Interviewer: The target is an HTH cro/C1-type domain-containing protein from Actinomycetes: MPPLVREVIGDVLREARTTQGRTLREVSDTARVSLGYLSEVERGRKEPSSELLNAICDALDVPLSSVLTDAGERMASEERAAVAAPAGPSIDASTKVVIPPVASLALA

The starting binder is a nanobody: QLQLVESGGGLVQAGGSLRLSCTASGSAKSMGWFRQGPGKEREFVAVIHFHLGFIYYVDSVKGRFTISRDNAKNTLYLQMNSLKSEDTAVYYCAALQSPPPEFDYWGKGTRVTVSS

This is the structural model for those sequences.
Amino acid sequence: MPPLVREVIGDVLREARTTQGRTLREVSDTARVSLGYLSEVERGRKEPSSELLNAICDALDVPLSSVLTDAGERMASEERAAVAAPAGPSIDASTKVVIPPVASLALA
Amino acid sequence: QLQLVESGGGLVQAGGSLRLSCTASGSAKSMGWFRQGPGKEREFVAVIHFHLGFIYYVDSVKGRFTISRDNAKNTLYLQMNSLKSEDTAVYYCAALQSPPPEFDYWGKGTRVTVSS
């Protein structure tokens, strides 16, 4: 299953916070949201409004545009991987089909 | 396996400057500096996140330390000015390659001693 947009955005926000060495409490206090709310946003369980998302990005000192661009790039990568994945080999033993490694096809 | 090699540590008098270097064997999403002082836990110092395009410093070094990189050499720098005795620590380079959210790779560290 491809990830939901809120899940990818949550991952991006969590990565920003943790690489800054900051706790959920530090960032949630600055963003003026509850710790539990920020935790749910980072885990992709809540979809923040545009205003709340902007407040979280401001608290992280990361432009919202950078978050959205990175999220878009992650989603594009997932979409390419889904297209490039071989059709599931539901081939039974009597068919004996050899499927070449995906890596050799991805170079074309 | 990403490898990180720090250099530039040494003995310096308070008020002095040092520049630390960290050469990486490949690319990373983010790189940063941590430090561990005598009898203390390792603490965050500074980070560059290359994909998200931010730089962040712990409050105690803001205005004194500058993190930067040379993309052509895969080298991260930490310029440390106005050094204080409390900056005495082993400084570690760290890198995040994937997956998030924790730094995956660490150097062996370089010692910085600030004498009064």

Where do they meet?

Designer: Mainly along the target helix from Val12 to Gln20, the loop after it, and a neighbouring patch that includes Val62, Ser66, Asp70 and Arg74. Numbering is sequential along each chain, with no antibody scheme. Every structure and effect on binding here is computed, not measured.

Interviewer: Each binder mutant is compared with the best design so far, the parent. Lys29 forms a salt bridge with target Glu15 and lies near the like-charged target Arg74. Is Lys29Val likely to strengthen binding?

Designer: No, it is predicted to weaken it greatly, leaving no reliable pose. Valine is short and uncharged, so the lost salt bridge probably outweighs any relief from repulsion.

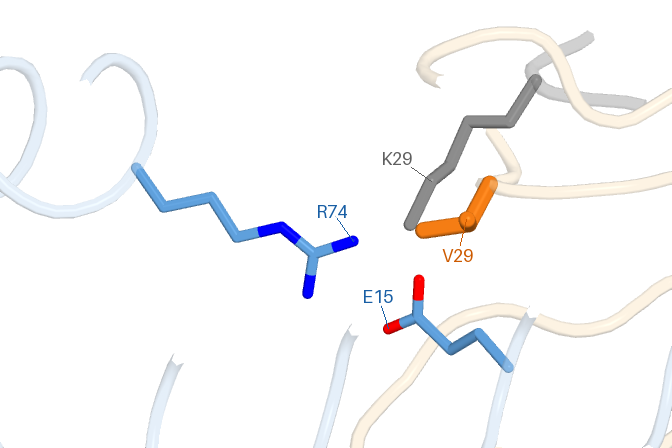
Lys29Val near target Glu15 and Arg74, with the old side chain gray, the new one orange and target residues blue. Dashes in these pictures mark polar contacts in a single prediction; the text follows the consensus of the predictions, so the two can differ.

Interviewer: Binder Pro100 has no consistent contact with the target. Is Pro100Gly beneficial, detrimental or neutral?

Designer: Detrimental, as modelled. The glycine backbone and binder His51 gain hydrogen bonds to target Glu15, while binder His49 switches its bond from Glu15 to target Thr19. However, the binder loses the Lys29 salt bridge and Val47's packing against Thr19, which may cost more than the new bonds return.

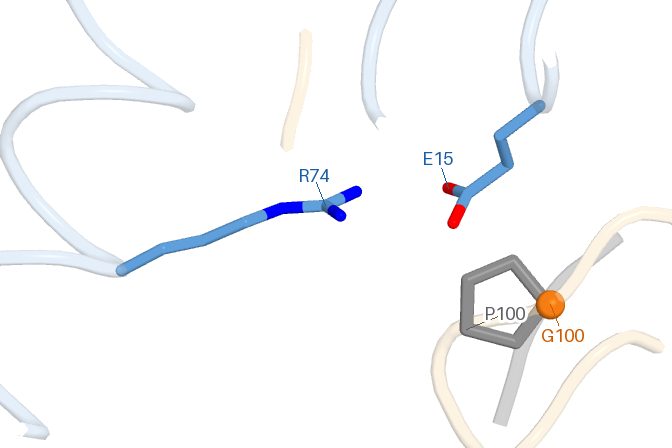
Pro100Gly with target Glu15 and Arg74.

Interviewer: Binder Tyr56 rests against target Gln20 and Arg22. How does Tyr56Asn compare with the parent in affinity?

Designer: It is predicted to fall far short, and its placement is uncertain. Asparagine probably cannot replace the broad ring that lies against those long side chains.

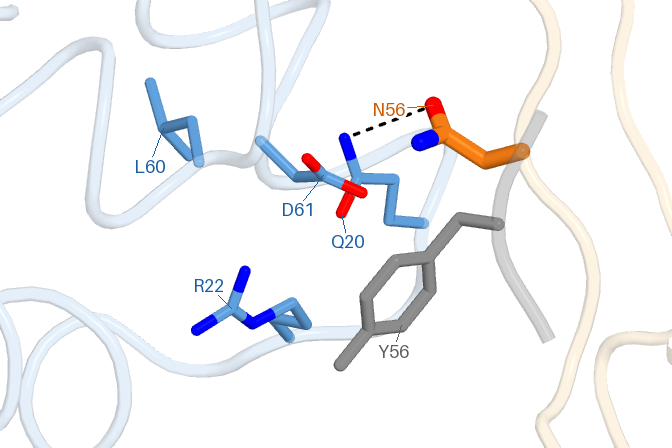
Tyr56Asn with target Gln20, Arg22, Leu60 and Asp61.

Interviewer: Binder Leu52 nestles against target Val12, Ala16 and Asp70, with a backbone hydrogen bond to target Ser66. What would you expect Leu52Trp to do?

Designer: Probably weaken binding sharply. No convincing complex emerges, perhaps because tryptophan is too bulky for a space that accommodates leucine.

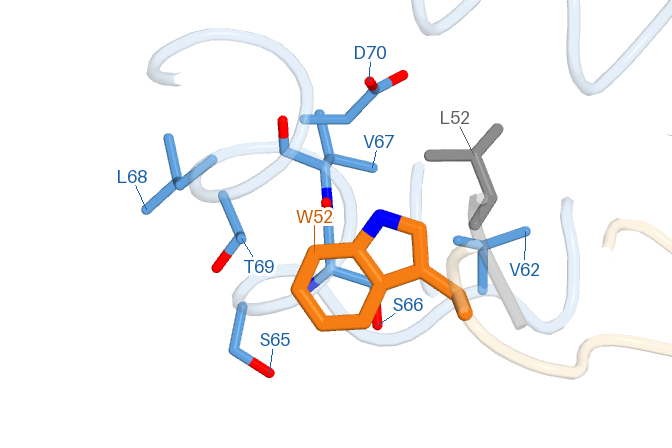
Leu52Trp laid onto the parent's pose, near target Val62, Ser66, Val67 and Asp70.

Interviewer: Binder Val47 touches target Thr19. Is Val47Ile likely to strengthen binding?

Designer: No, predicted binding is much weaker, with no dependable pose. Isoleucine adds only one carbon, which suggests there is very little spare room here.

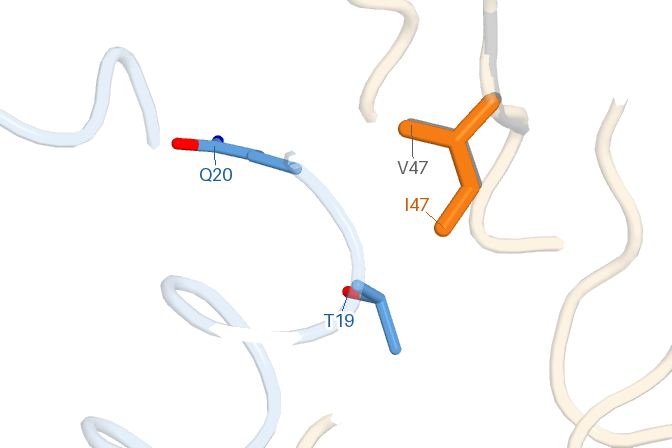
Val47Ile on the parent's pose, beside target Thr19 and Gln20.

Interviewer: At that same contact with target Thr19, which label fits Val47Arg: beneficial, detrimental or neutral?

Designer: Strongly detrimental in the prediction, and the interface is unresolved. A long, charged side chain would plausibly crowd this spot and be costly to bury.

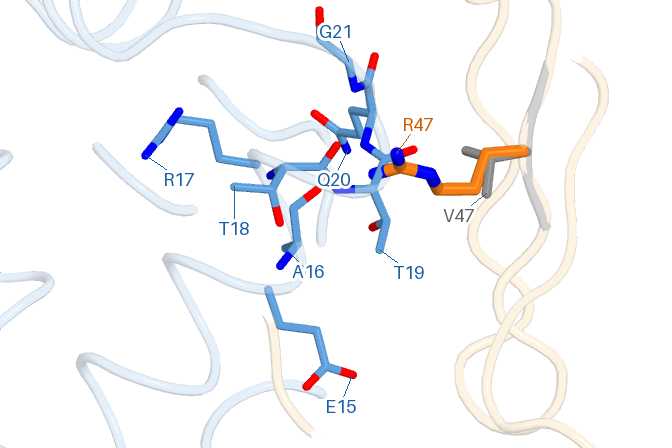
Val47Arg on the parent's pose, along target Glu15 to Gly21.

Interviewer: Back to binder Lys29, paired with target Glu15. How does Lys29Tyr compare with the parent?

Designer: Its predicted affinity is lower. Tyrosine only grazes target Glu15 and Arg74. It has more reach than valine, but presumably cannot make up for the missing positive charge.

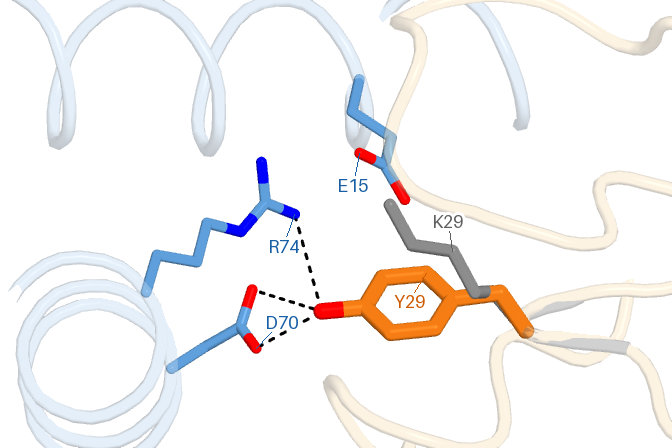
Lys29Tyr with target Glu15, Asp70 and Arg74.

Interviewer: Binder Phe54 sits against target Ala16, Gln20 and Val62. What do you expect from Phe54Ile?

Designer: Probably much weaker binding. The mutant has no well-defined placement. Isoleucine remains hydrophobic, but its branched shape may not span those residues as the flat ring does.

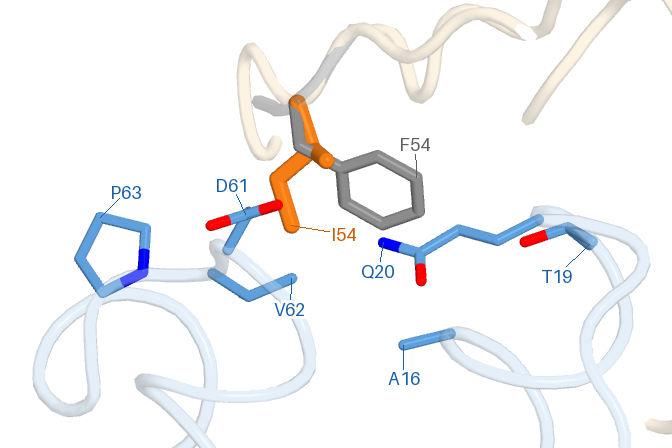
Phe54Ile on the parent's pose, near target Ala16, Gln20 and Val62.

Interviewer: Binder Leu96 leans on target Glu15. Is Leu96Ile likely to improve binding?

Designer: No, a large loss is predicted, and the pose becomes unreliable. The two residues are isomers, so shape is the likely cause: branching nearer the backbone may disturb the packing or the binder's loop.

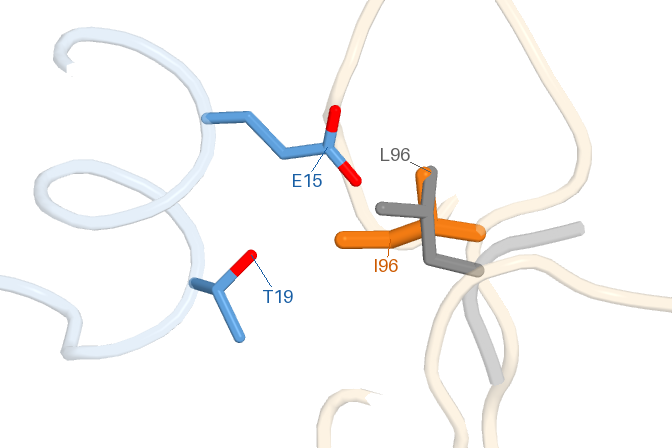
Leu96Ile with target Glu15 and Thr19.

Interviewer: Leu52Asp replaces the leucine lying against target Val12, Ala16 and Asp70. How would you label it?

Designer: Highly detrimental to modelled binding, with no trustworthy contacts to inspect. Aspartate would put a negative charge against a nonpolar patch and beside target Asp70, both probably unfavorable.

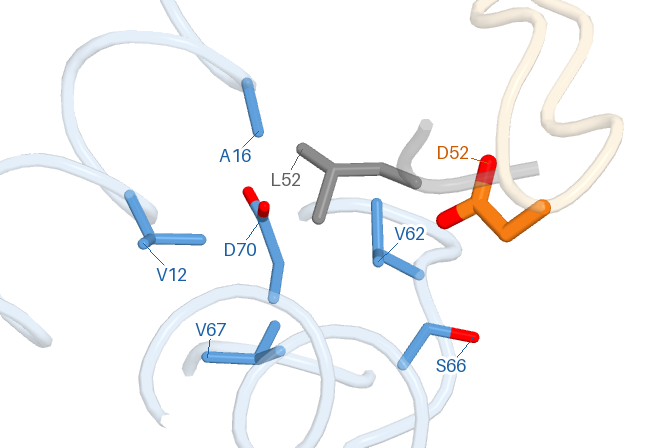
Leu52Asp on the parent's pose, near target Val12, Ala16 and Asp70.

Interviewer: Phe54Met replaces the ring touching target Ala16, Gln20 and Val62. How does it compare with the parent?

Designer: It falls far below in computed affinity and finds no settled pose. Methionine is long and nonpolar, but may be too flexible to stand in for a ring.

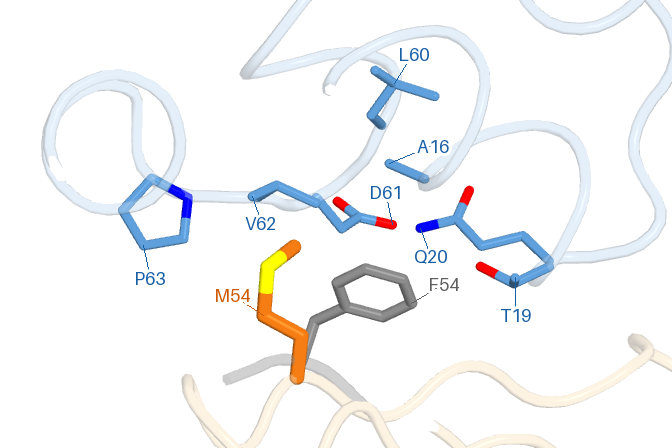
Phe54Met on the parent's pose, near target Ala16, Gln20, Leu60 and Val62.

Interviewer: What should Leu52Gly do, at the contact with target Val12, Ala16 and Asp70?

Designer: Probably weaken binding a great deal. The complex is poorly defined. Glycine could still make a backbone hydrogen bond, so lost side-chain packing or a looser loop is the likelier cause.

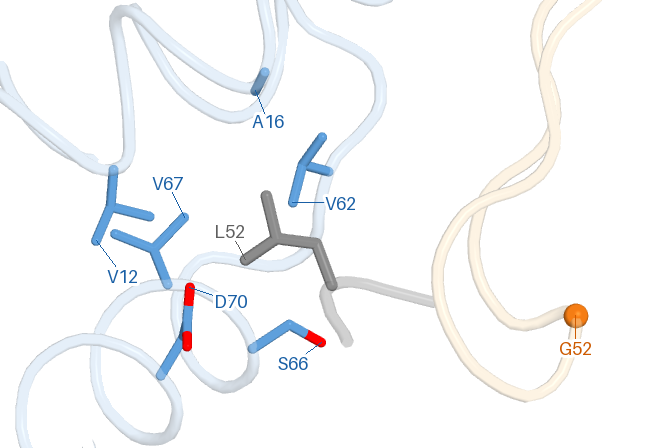
Leu52Gly on the parent's pose, near target Val12, Ala16, Ser66 and Asp70.

Interviewer: Is Tyr56Asp likely to strengthen binding where the tyrosine meets target Gln20 and Arg22?

Designer: No, it probably weakens it severely, and no clear pose is predicted. Aspartate could in principle pair with arginine, but like asparagine it seems too small to replace the ring's packing.

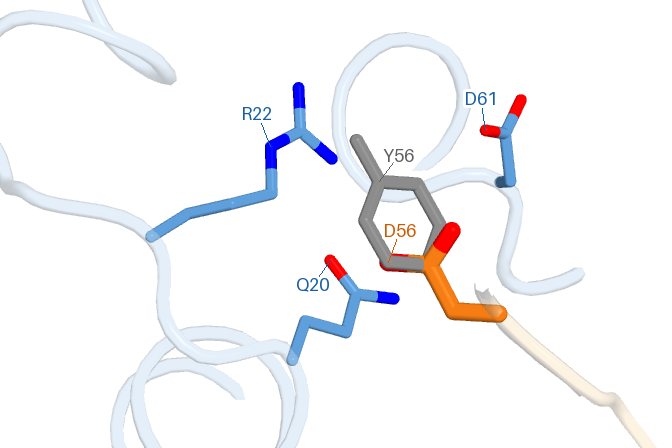
Tyr56Asp on the parent's pose, near target Gln20, Arg22 and Asp61.

Interviewer: Phe54Asn changes the residue facing target Ala16, Gln20 and Val62. Beneficial, detrimental or neutral?

Designer: Very detrimental, by prediction, with the binder's position left in doubt. A small polar amide probably covers this largely nonpolar patch poorly.

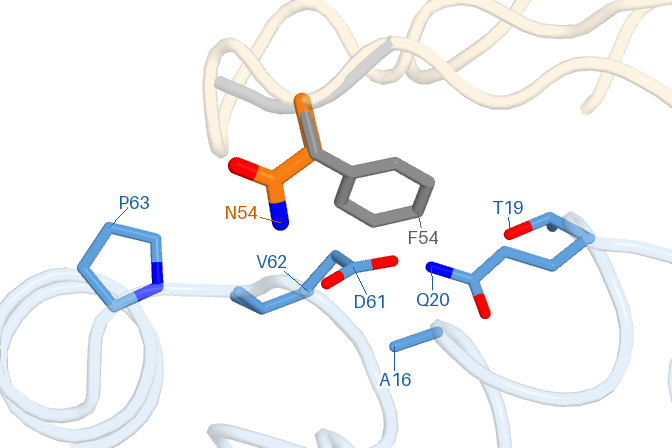
Phe54Asn on the parent's pose, near target Ala16, Gln20 and Val62.

Interviewer: Lys29Arg replaces the lysine that pairs with target Glu15 near target Arg74. How does it compare with the parent?

Designer: It far outperforms the parent in predicted affinity. Arginine forms salt bridges with both target Glu15 and Asp70, although Arg74 stays close. Binder His51 also gains packing and a hydrogen bond with Asp70. Arginine's longer reach and broad charged tip probably let it link the two target helices. This mutant becomes the parent.

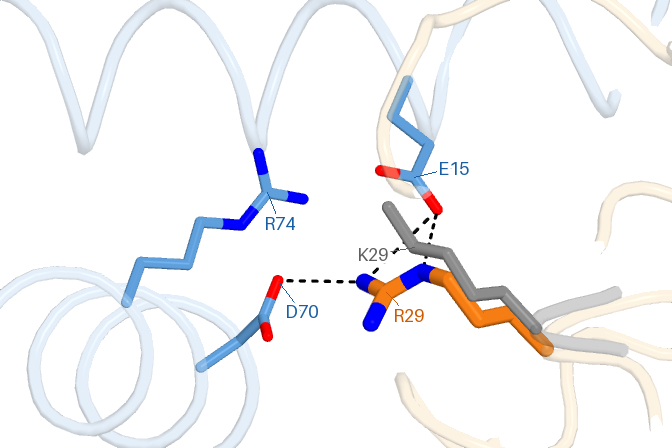
Lys29Arg with target Glu15, Asp70 and Arg74.

Interviewer: In this parent, Leu52 still touches target Val12, Ala16 and Asp70 and bonds through its backbone to target Ser66. What would Leu52Pro do?

Designer: Probably weaken binding drastically. There is no credible pose. Proline has less reach, restricts the backbone and lacks an amide hydrogen, any of which could matter here.

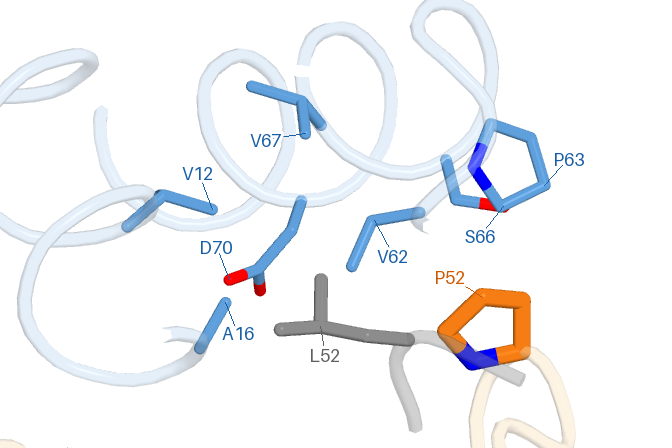
Leu52Pro on the parent's pose, near target Val12, Ala16, Ser66 and Asp70.

Interviewer: Binder Phe54 still contacts target Ala16, Gln20 and Val62. With Arg29 in the binder, is Phe54Met likely to strengthen binding?

Designer: No, it is again predicted to be far weaker, with uncertain placement. The extra salt bridge apparently cannot compensate for losing the ring.

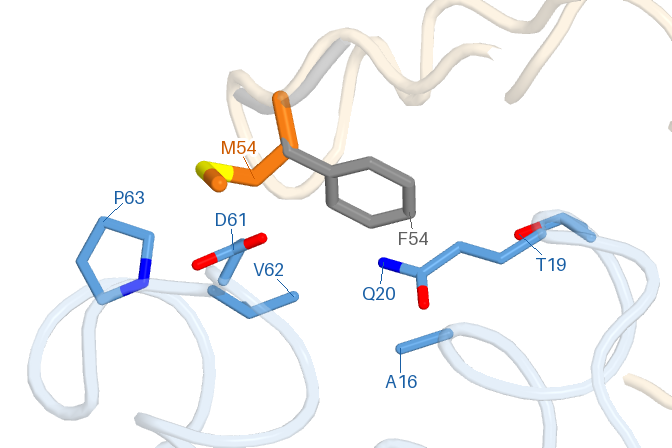
Phe54Met on the parent's pose, near target Ala16, Gln20 and Val62.

Interviewer: And which label fits Phe54Lys, against those same three target residues?

Designer: Severely detrimental, as computed, and no firm arrangement appears. Target Asp61 is nearby, but lysine probably sacrifices the ring's packing while pressing a charge against nonpolar surface.

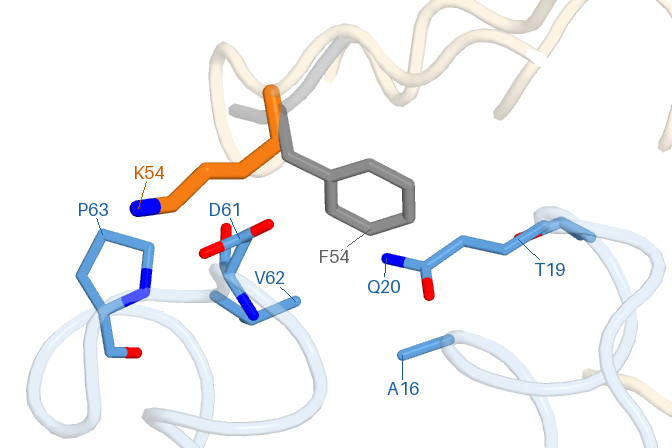
Phe54Lys on the parent's pose, near target Ala16, Gln20, Asp61 and Val62.

Interviewer: Binder Pro100 still makes no lasting target contact. How does Pro100Gly compare with the parent that carries Arg29?

Designer: It outperforms the parent in predicted affinity and is kept. The glycine backbone hydrogen-bonds to target Glu15, and binder Pro101 gains packing against target Thr18. This time the salt bridging from binder position 29 survives. Arginine, held by two acidic partners, may tolerate a loop adjustment that lysine cannot.

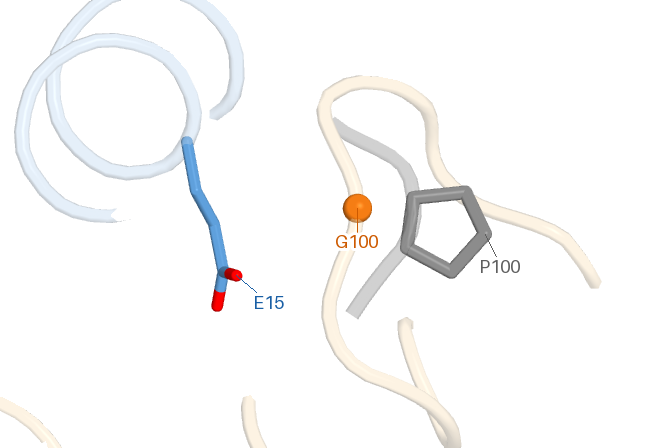
Pro100Gly with target Glu15.

Interviewer: Which design is best overall?

Designer: The one carrying Lys29Arg and Pro100Gly: QLQLVESGGGLVQAGGSLRLSCTASGSARSMGWFRQGPGKEREFVAVIHFHLGFIYYVDSVKGRFTISRDNAKNTLYLQMNSLKSEDTAVYYCAALQSPGPEFDYWGKGTRVTVSS

Its predicted binding is far better than that of the starting design, and its interface is modelled with confidence.

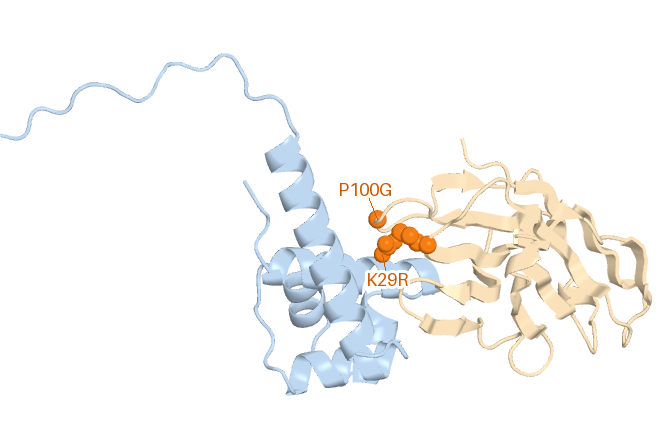
The whole final complex, with the target pale blue, the binder pale orange, and Lys29Arg and Pro100Gly marked by orange spheres.

Interviewer: What does this target want from a binder?

Designer: The predictions favor arginine at binder position 29, bridging target Glu15 and Asp70. They favor glycine at binder position 100, offering its backbone to Glu15, with that arginine but not with lysine. A mutation that fails in one parent can therefore deserve another look in a different one.

They also favor closely fitted packing from the binder: Leu52 against target Val12 and Ala16, the Phe54 ring across target Ala16, Gln20 and Val62, and the Tyr56 ring along target Gln20 and Arg22. Compact Val47 suits target Thr19, and Leu96 suits target Glu15.

They argue against removing the positive charge at binder position 29, enlarging 47 or 52, trading either ring for a nonaromatic side chain, or putting charges into these packing sites. Glycine and proline at 52 fare badly too, and even the conservative change to isoleucine at 47 or 96 carries a large predicted cost.